Engineer: What is the starting design, and how does it sit on its target?

The target is a molybdate ABC transporter substrate-binding protein from Pseudomonadota: MDVFVSADEAFMDKGVKEGVILPATRLDLVSNRVVVIVPADSPLSMDSLASLAQPGVKRIAFGNPAMPNAKYAEMAIKAAGLWGQLQPKFVLCATVVQSLNYVAQGDVDAGFVFATDAATAPGKVKVAFTVPVREPIVYPVAEVAKAPHPQLAEAFIAYLLSPDGQAIFHHYGFLPPPGAR

The starting design is a 67-residue minibinder: MRLNVLIQAPSLEEAVRRFVLAFQDNFGRRPSPDTGMRITIDFTDADGDRRVSAEEAAALLRRSERQ

Backbone model:
Amino acid sequence: MDVFVSADEAFMDKGVKEGVILPATRLDLVSNRVVVIVPADSPLSMDSLASLAQPGVKRIAFGNPAMPNAKYAEMAIKAAGLWGQLQPKFVLCATVVQSLNYVAQGDVDAGFVFATDAATAPGKVKVAFTVPVREPIVYPVAEVAKAPHPQLAEAFIAYLLSPDGQAIFHHYGFLPPPGAR
Amino acid sequence: MRLNVLIQAPSLEEAVRRFVLAFQDNFGRRPSPDTGMRITIDFTDADGDRRVSAEEAAALLRRSERQ
Repeated sequence: MDVFVSADEAFMDKGVKEGVILPATRLDLVSNRVVVIVPADSPLSMDSLASLAQPGVKRIAFGNPAMPNAKYAEMAIKAAGLWGQLQPKFVLCATVVQSLNYVAQGDVDAGFVFATDAATAPGKVKVAFTVPVREPIVYPVAEVAKAPHPQLAEAFIAYLLSPDGQAIFHHYGFLPPPGAR
Repeated sequence: MRLNVLIQAPSLEEAVRRFVLAFQDNFGRRPSPDTGMRITIDFTDADGDRRVSAEEAAALLRRSERQ
């Protein structure tokens, strides 16, 4: 059986336009969030983007601007009017692993990652706060057009959306889709 | 970018675990803009030697409904 998952709604829209998926089966599967992480033993109080401007925050790990987490973070910082204050503090990181290591080792005071990234380093970093993003970070799923066993694909997607399936995703730092109960 | 992923597993539980790991590796840990995955799931016998029939696969999925 075959299912299609997408990194965002826009790429799934492309799959619909190209006839790759069955549009009526399209559902939001899980969501993510951009977070600010700090060293697990950080003494700094941080609860918002504005608190990153405090003098005790000197260096902030920031990803490649083309990466989705960095794009969401940049948009949020600019929407808050804080880009000019925070950009001089950025230490550019080539990978999320580099960002996590810099924060875990205390080489920077804070960093921007996805919640799913932070979940890979338990006890080494802590989440200080969730970055407010204008649009939810949502991963859609659908059945593949003309694939064999469409009823099996439907049942598998239903399991992924069940409480048991969602609990497995939650272990890796994913959240339920918006509007889920 | 479109990725093709094959998951072969002897149970629903293992298929879901491998599905979520592929999801984390490609969407959670290594963000790739404009990316989608076509994931093919084949159930096998316990030893991984034989693909099970559609009827056997349906039975595995129906068992999950009782949980």

Analyst: The binder's second strand pairs with the target's backbone from M1 to A7. Its first helix lies on a hydrophobic surface that includes target F156, Y159 and F169, the following loop reaches target P68 and Y139, and its second helix rests near target A155. All structures and binding outcomes here are computed, and none has been measured.

Engineer: Do V16->S, T40->E and A57->V push predicted affinity up or down?

Analyst: Down. Binder V16 packs against target F156, Y159, L160 and I168, which the small, polar serine only grazes. E40 trades a hydrogen bond to target D2 for a nearby like charge. Either could outweigh V57's closer contact with target L152.

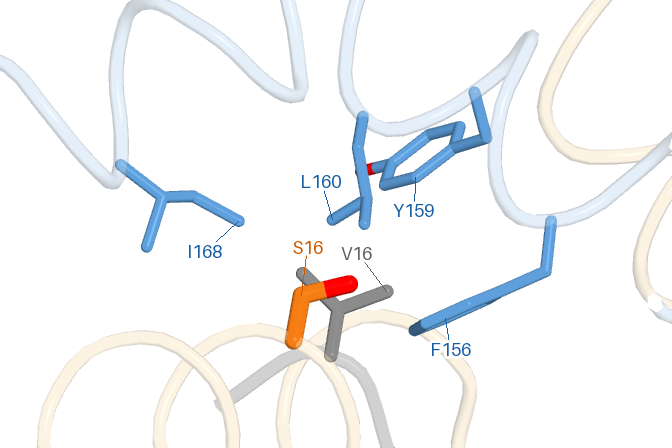
V16->S beside target F156, Y159, L160 and I168, with the old side chain gray, the new one orange and target residues blue. In every panel, a dashed line is a polar contact in that particular model; the discussion ignores those that don't recur across predictions.

Engineer: Is the binder predicted to be worse after L12->E, T40->I and I41->L?

Analyst: Yes, far worse, and it has no reliable placement, so the new contacts are unknown. Plausibly, glutamate suits target F156 and Y159 less than binder L12 does, and isoleucine cannot replace T40's hydrogen bond to target D2.

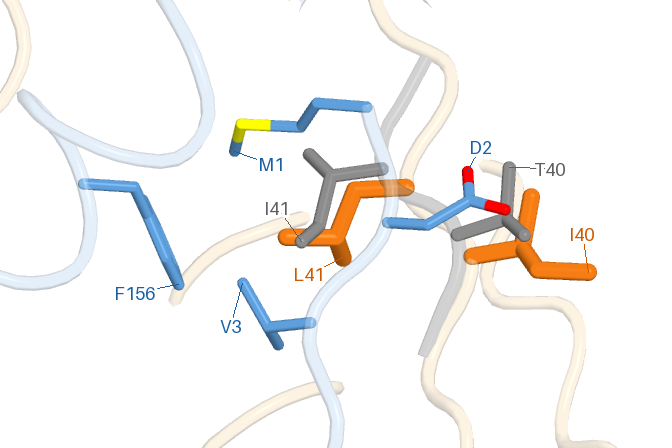
I41->L and T40->I with target M1, D2, V3 and F156.

Engineer: Do P31->Q, T35->L and T40->R sacrifice binding strength?

Analyst: No, predicted strength is preserved. Binder L35 adds packing on target A7 and F11, and R40 forms a salt bridge with target D2. But Q31 gives up proline's packing on target M67 and P68, and binder R2 loses its salt bridge to target E18. These changes may cancel.

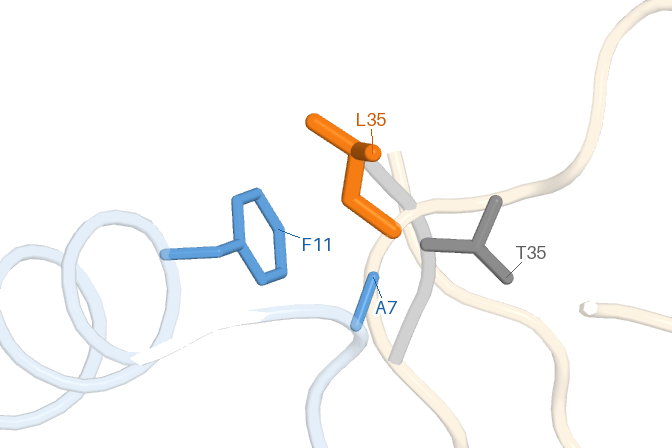
T35->L with target A7 and F11.

Engineer: How would you classify R2->I, V16->A, P33->S and I39->V for affinity?

Analyst: Neutral, as modelled. Binder I2 swaps the salt bridge for packing on target F4, V39 keeps the backbone bond to target V3, and S33 makes little contact. A16 packs only on target Y159, so valine's wider reach appears dispensable in this combination.

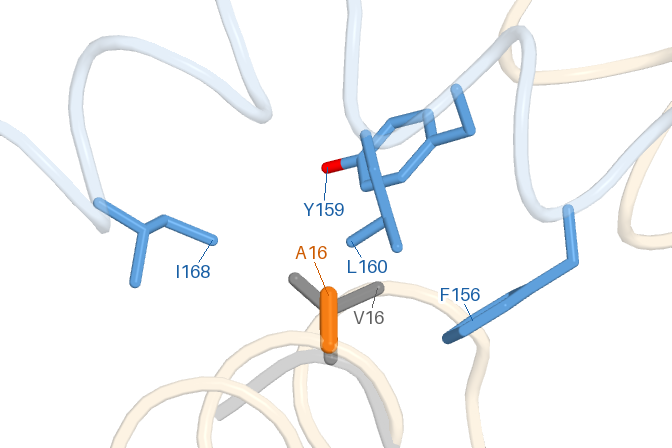
V16->A with target F156, Y159, L160 and I168.

Engineer: Which way do F23->M and M37->L move affinity?

Analyst: Up, in the prediction, making this the current lead. Binder M23 keeps phenylalanine's contacts with target V5, L29, Y139, F169 and F174, dropping V30. L37 holds target V5 as before. Flexible methionine may let the helix settle, since binder V20 now reaches target F174 and Q24 reaches target T120, but neither edit is tested alone.

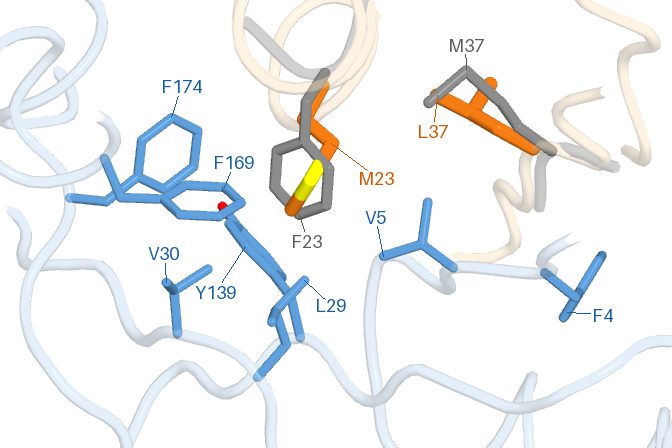
F23->M and M37->L with target V5, L29, Y139, F169 and F174.

Engineer: With L21->A, G28->H, I39->V and I41->P, is it a worse binder than the current lead?

Analyst: Yes, it is expected to bind much worse. Binder H28 gains hydrogen bonds to target N32, T116 and Y139, but A21 lets go of target Y172, and P41 loses the backbone bond to target M1. Proline has no amide hydrogen to donate, so disrupted strand pairing is a likely contributor.

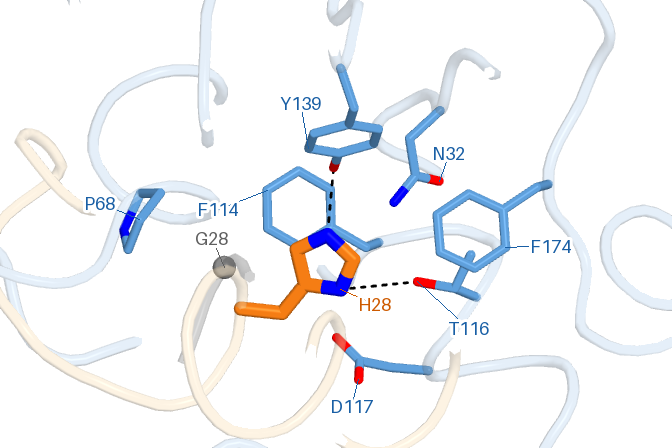
G28->H with target N32, F114, T116, Y139 and F174.

Engineer: Is any strength given up with M1->R and Q24->H?

Analyst: No, computed strength holds. The binder's first residue only brushes target F11 either way. Binder H24 keeps its packing on target T116 but loses glutamine's hydrogen bonds to the backbone of target T116 and Y172, suggesting those are not essential.

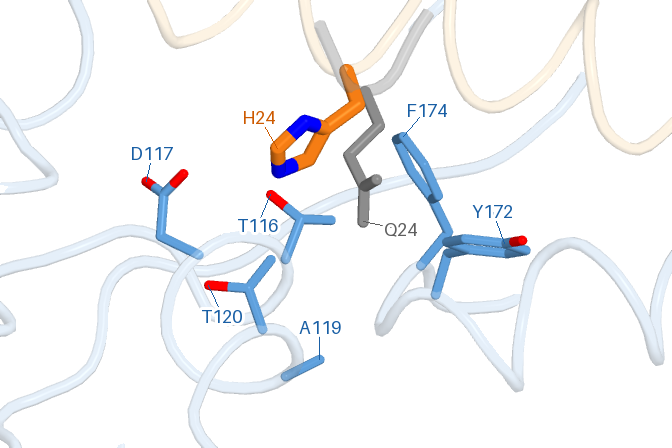
Q24->H with target T116, T120, Y172 and F174.

Engineer: Are Q24->H, G28->H, P33->D and I39->V together enhancing, reducing or neutral?

Analyst: Predicted affinity-enhancing, and all four pass into the current lead. Binder H24 now hydrogen-bonds to target D117. Where glycine offered little, H28 packs on target P68, F114 and Y139 and hydrogen-bonds to that tyrosine. D33 meets target P68, though near the like charge of target D8, and V39 keeps the strand paired. Filling the space beside the loop may help, but each histidine also appears in a design that brings no gain.

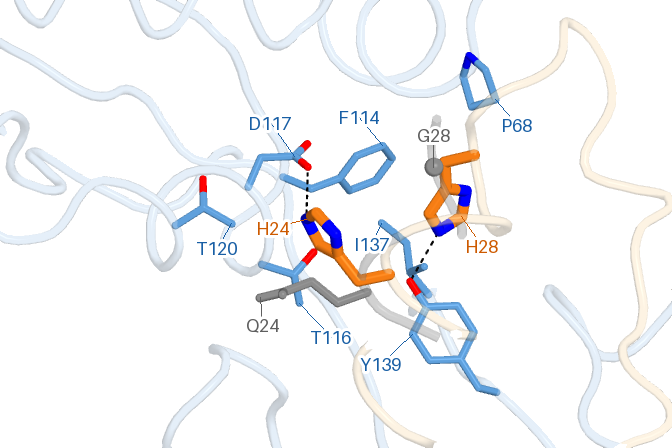
Q24->H and G28->H with target P68, F114, T116, D117 and Y139.

Engineer: Does affinity rise or fall with L12->P, T35->V and S64->A?

Analyst: It is predicted to rise, and this becomes the current lead. Binder P12 keeps target Y159 while losing F156, and V35 and A64 retain their predecessors' contacts. Binder V16 gains target F169, and D33 is no longer close to target D8. Proline often suits the start of a helix and alanine its body, but the contacts alone do not clearly explain the gain.

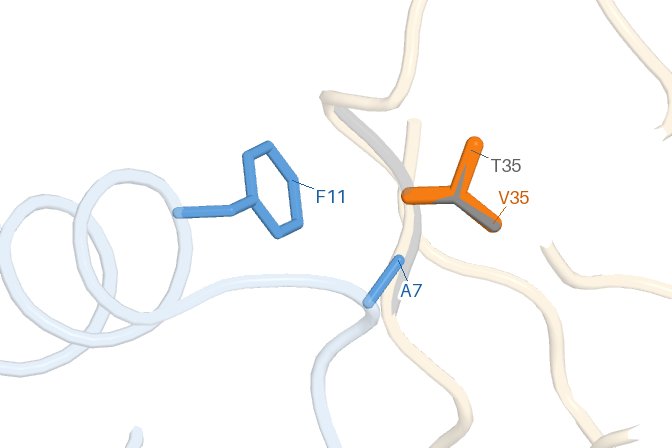
T35->V with target A7 and F11.

Engineer: Do E13->A, T40->S and A57->L leave it a worse binder than the current lead?

Analyst: Yes, the prediction is worse. Binder S40 keeps the hydrogen bond to target D2 but loses threonine's packing there, and serine is a poorer strand former. A13 remains peripheral. L57 touches target L152 as alanine does, but its bulk may shift the second helix, since binder L61 loses target M1.

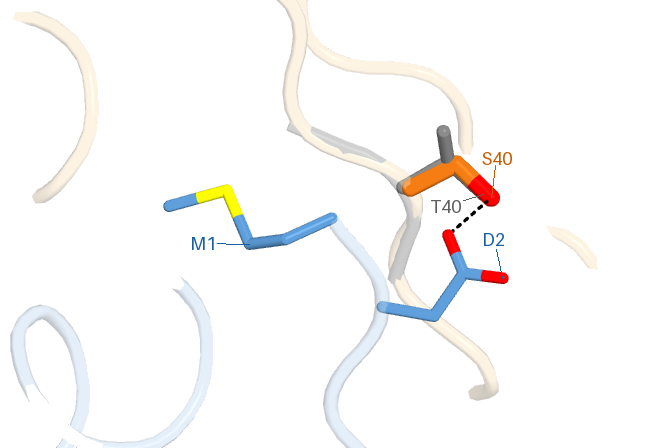
T40->S with target M1 and D2.

Engineer: Do E13->D and R17->F cost any binding strength?

Analyst: No, modelled strength stays about level. Both positions go from glancing to definite contact: binder D13 hydrogen-bonds to target Y159 and packs on I168, while F17 meets target Y172. However, binder L21 loses Y172, so the phenylalanine may merely replace an existing contact.

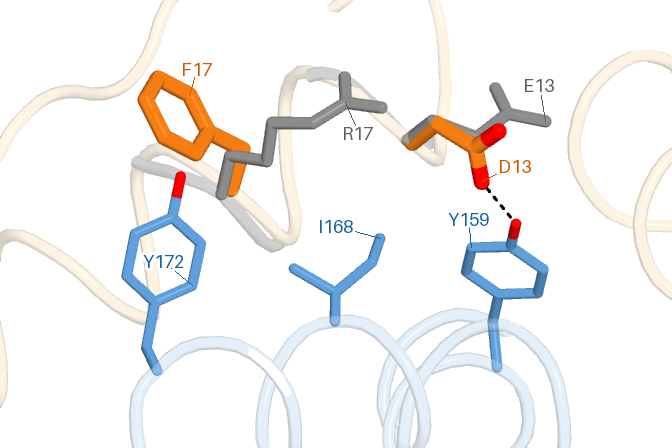
E13->D and R17->F with target Y159, I168 and Y172.

Engineer: What class do R30->M, P31->Y, V39->H and T40->N fall into?

Analyst: Affinity-reducing, by the prediction. Binder Y31 still packs on target A66 and M67 but loses the backbone hydrogen bond to target K71. M30 stays marginal, while H39 and N40 keep their bonds to target V3 and D2. Binder H24 also loses target D117, so the cost may be spread across the interface.

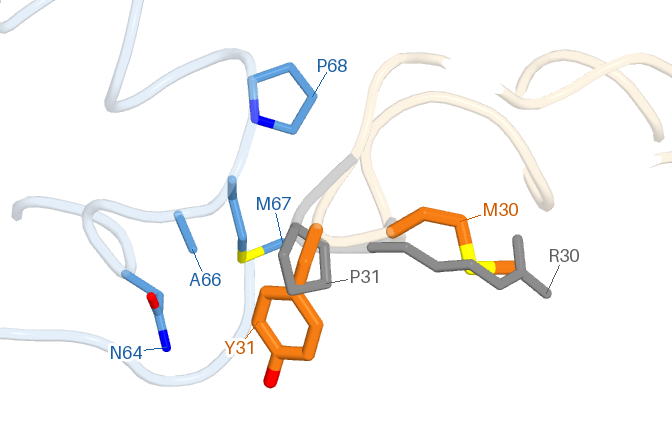
P31->Y and R30->M with target A66, M67 and P68.

Engineer: Do H24->L and V35->T push affinity up or down?

Analyst: Neither way, the predictions suggest. Binder L24 exchanges the hydrogen bond to target D117 for packing on target Y172 and F174, apparently a fair trade. T35 makes the same backbone bond to target A7 as valine.

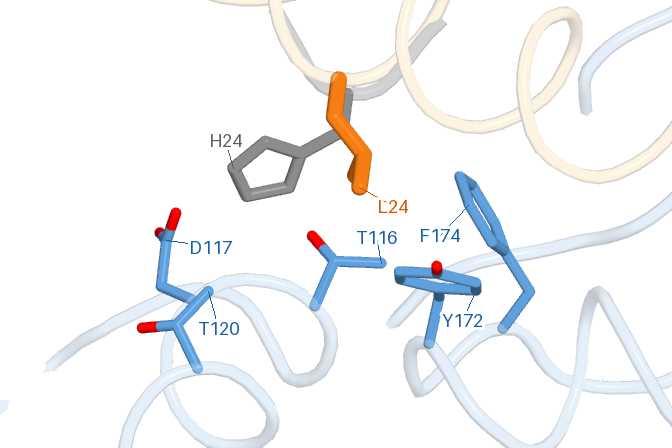
H24->L with target T116, D117, Y172 and F174.

Engineer: Is the binder worse than the current lead after L37->Q and V39->A?

Analyst: Yes, far worse as computed. Both binder residues keep their backbone bonds, to target V5 and V3, and Q37 still packs on V5. Yet binder H28 shifts from target P68 and Y139 toward N32 and T116. I infer that a polar side chain and a very small one support the strand poorly, disturbing the loop too.

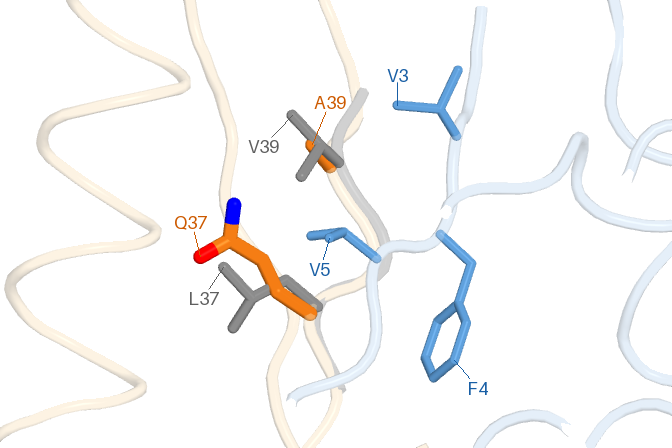
L37->Q and V39->A with target V3, F4 and V5.

Engineer: Do F19->Y, F27->W, D33->E and T40->V sacrifice strength?

Analyst: Yes, the predicted loss is large. Binder Y19 and W27 keep the phenylalanines' contacts, but Y19 brings a hydroxyl among hydrophobic target V3, V5, L160 and F169, and W27 adds bulk. E33 leaves target P68, and V40 cannot hydrogen-bond to target D2. Any of these could contribute.

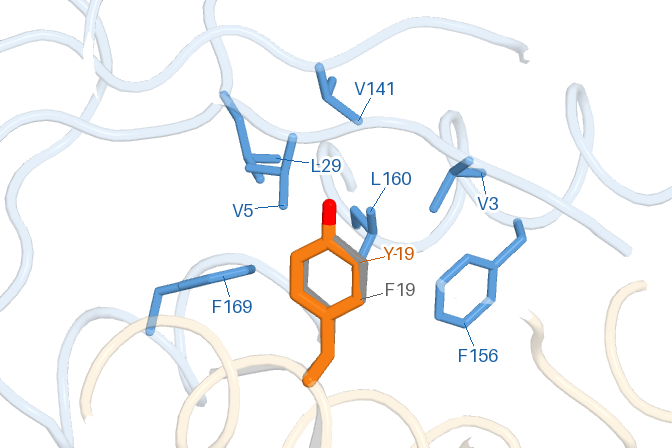
F19->Y with target V3, V5, L29, F156, L160 and F169.

Engineer: How does the design with E13->Q and H24->Y classify?

Analyst: Neutral for expected affinity. Binder Q13 gains a hydrogen bond to target Y159. Y24 keeps histidine's bond to target D117 and extends its packing to T120. Added contacts at these positions again seem to matter little.

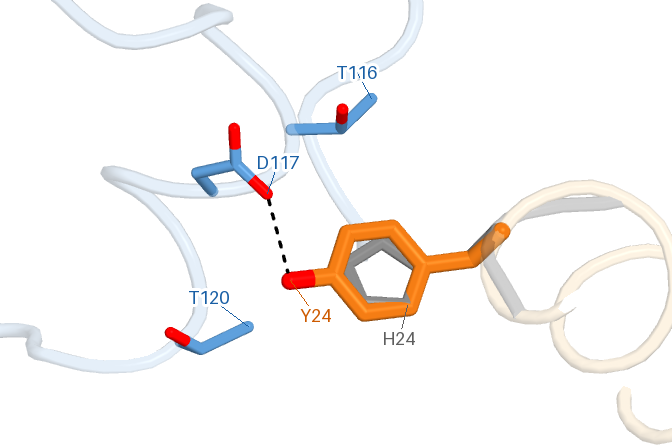
H24->Y with target T116, D117 and T120.

Engineer: Where do F19->E, R30->I and V35->A take affinity?

Analyst: Sharply down, in the prediction. Binder F19 fills the hydrophobic site formed by target V3, V5, F156, L160 and F169, whereas glutamate hardly reaches it and carries a charge. That is the likeliest cause, since I30 stays peripheral and A35 keeps its backbone bond to target A7.

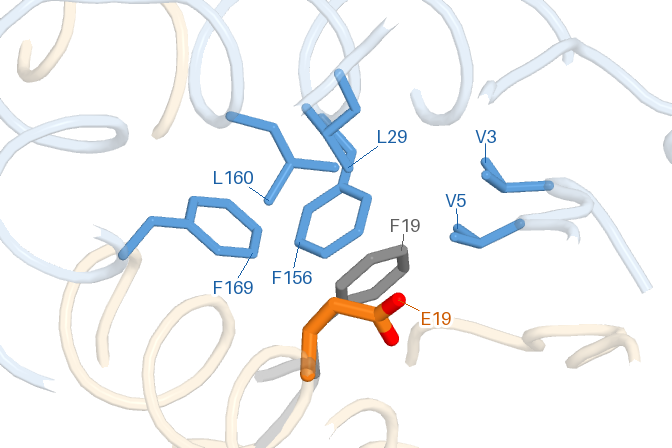
F19->E with target V3, V5, F156, L160 and F169.

Engineer: After R17->L, F27->L and L61->E, does it bind worse than the current lead?

Analyst: Yes, it is modelled as much worse. Binder L27 keeps target A7 and Y139 but loses V5 and S6. Charged E61 gives up leucine's packing on target M1, A155 and F156. L17 gains target Y172, apparently too little to offset the lost hydrophobic contact.

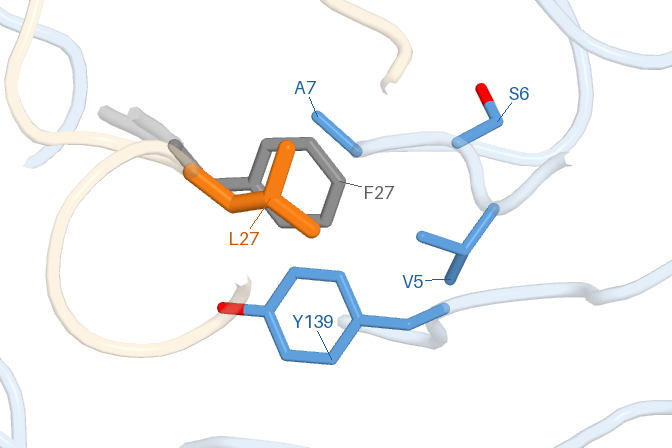
F27->L with target V5, S6, A7 and Y139.

Engineer: Which design comes out best overall?

Analyst: The one carrying L12->P, F23->M, Q24->H, G28->H, P33->D, T35->V, M37->L, I39->V and S64->A. It is predicted to bind far better than the start, with a confidently modelled interface.

Its sequence is: MRLNVLIQAPSPEEAVRRFVLAMHDNFHRRPSDDVGLRVTIDFTDADGDRRVSAEEAAALLRRAERQ

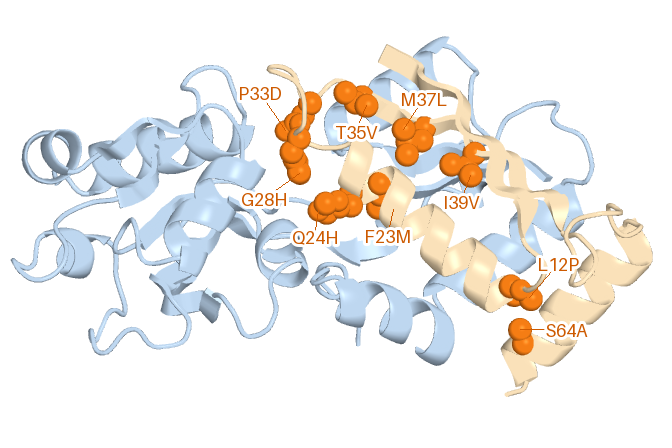
The whole final complex, with the target pale blue, the binder pale orange and side chains that differ from the start as orange spheres.

Engineer: So what does this target want from a binder?

Analyst: The predictions favor a strand paired with target M1 through A7, with hydrophobic side chains at binder 37, 39 and 41. Binder 40 does best with threonine or arginine facing target D2.

They also favor nonpolar cover for the neighboring surface: binder F19 against target V3, V5, F156 and F169, M23 against Y139 and F174, F27 against V5 and Y139, and L61 against A155 and F156. In the loop, binder H28 offers both a ring and a hydrogen bond to target Y139. Binder positions 13, 17, 24 and 35 appear more forgiving.

The edits to avoid, though all come in combinations, are polar or charged side chains at binder 16, 19, 37 and 61, proline at 41, alanine or histidine at 39, and replacements for F27. The predictions favor keeping the strand paired and the hydrophobic surface covered over adding contacts at the rim.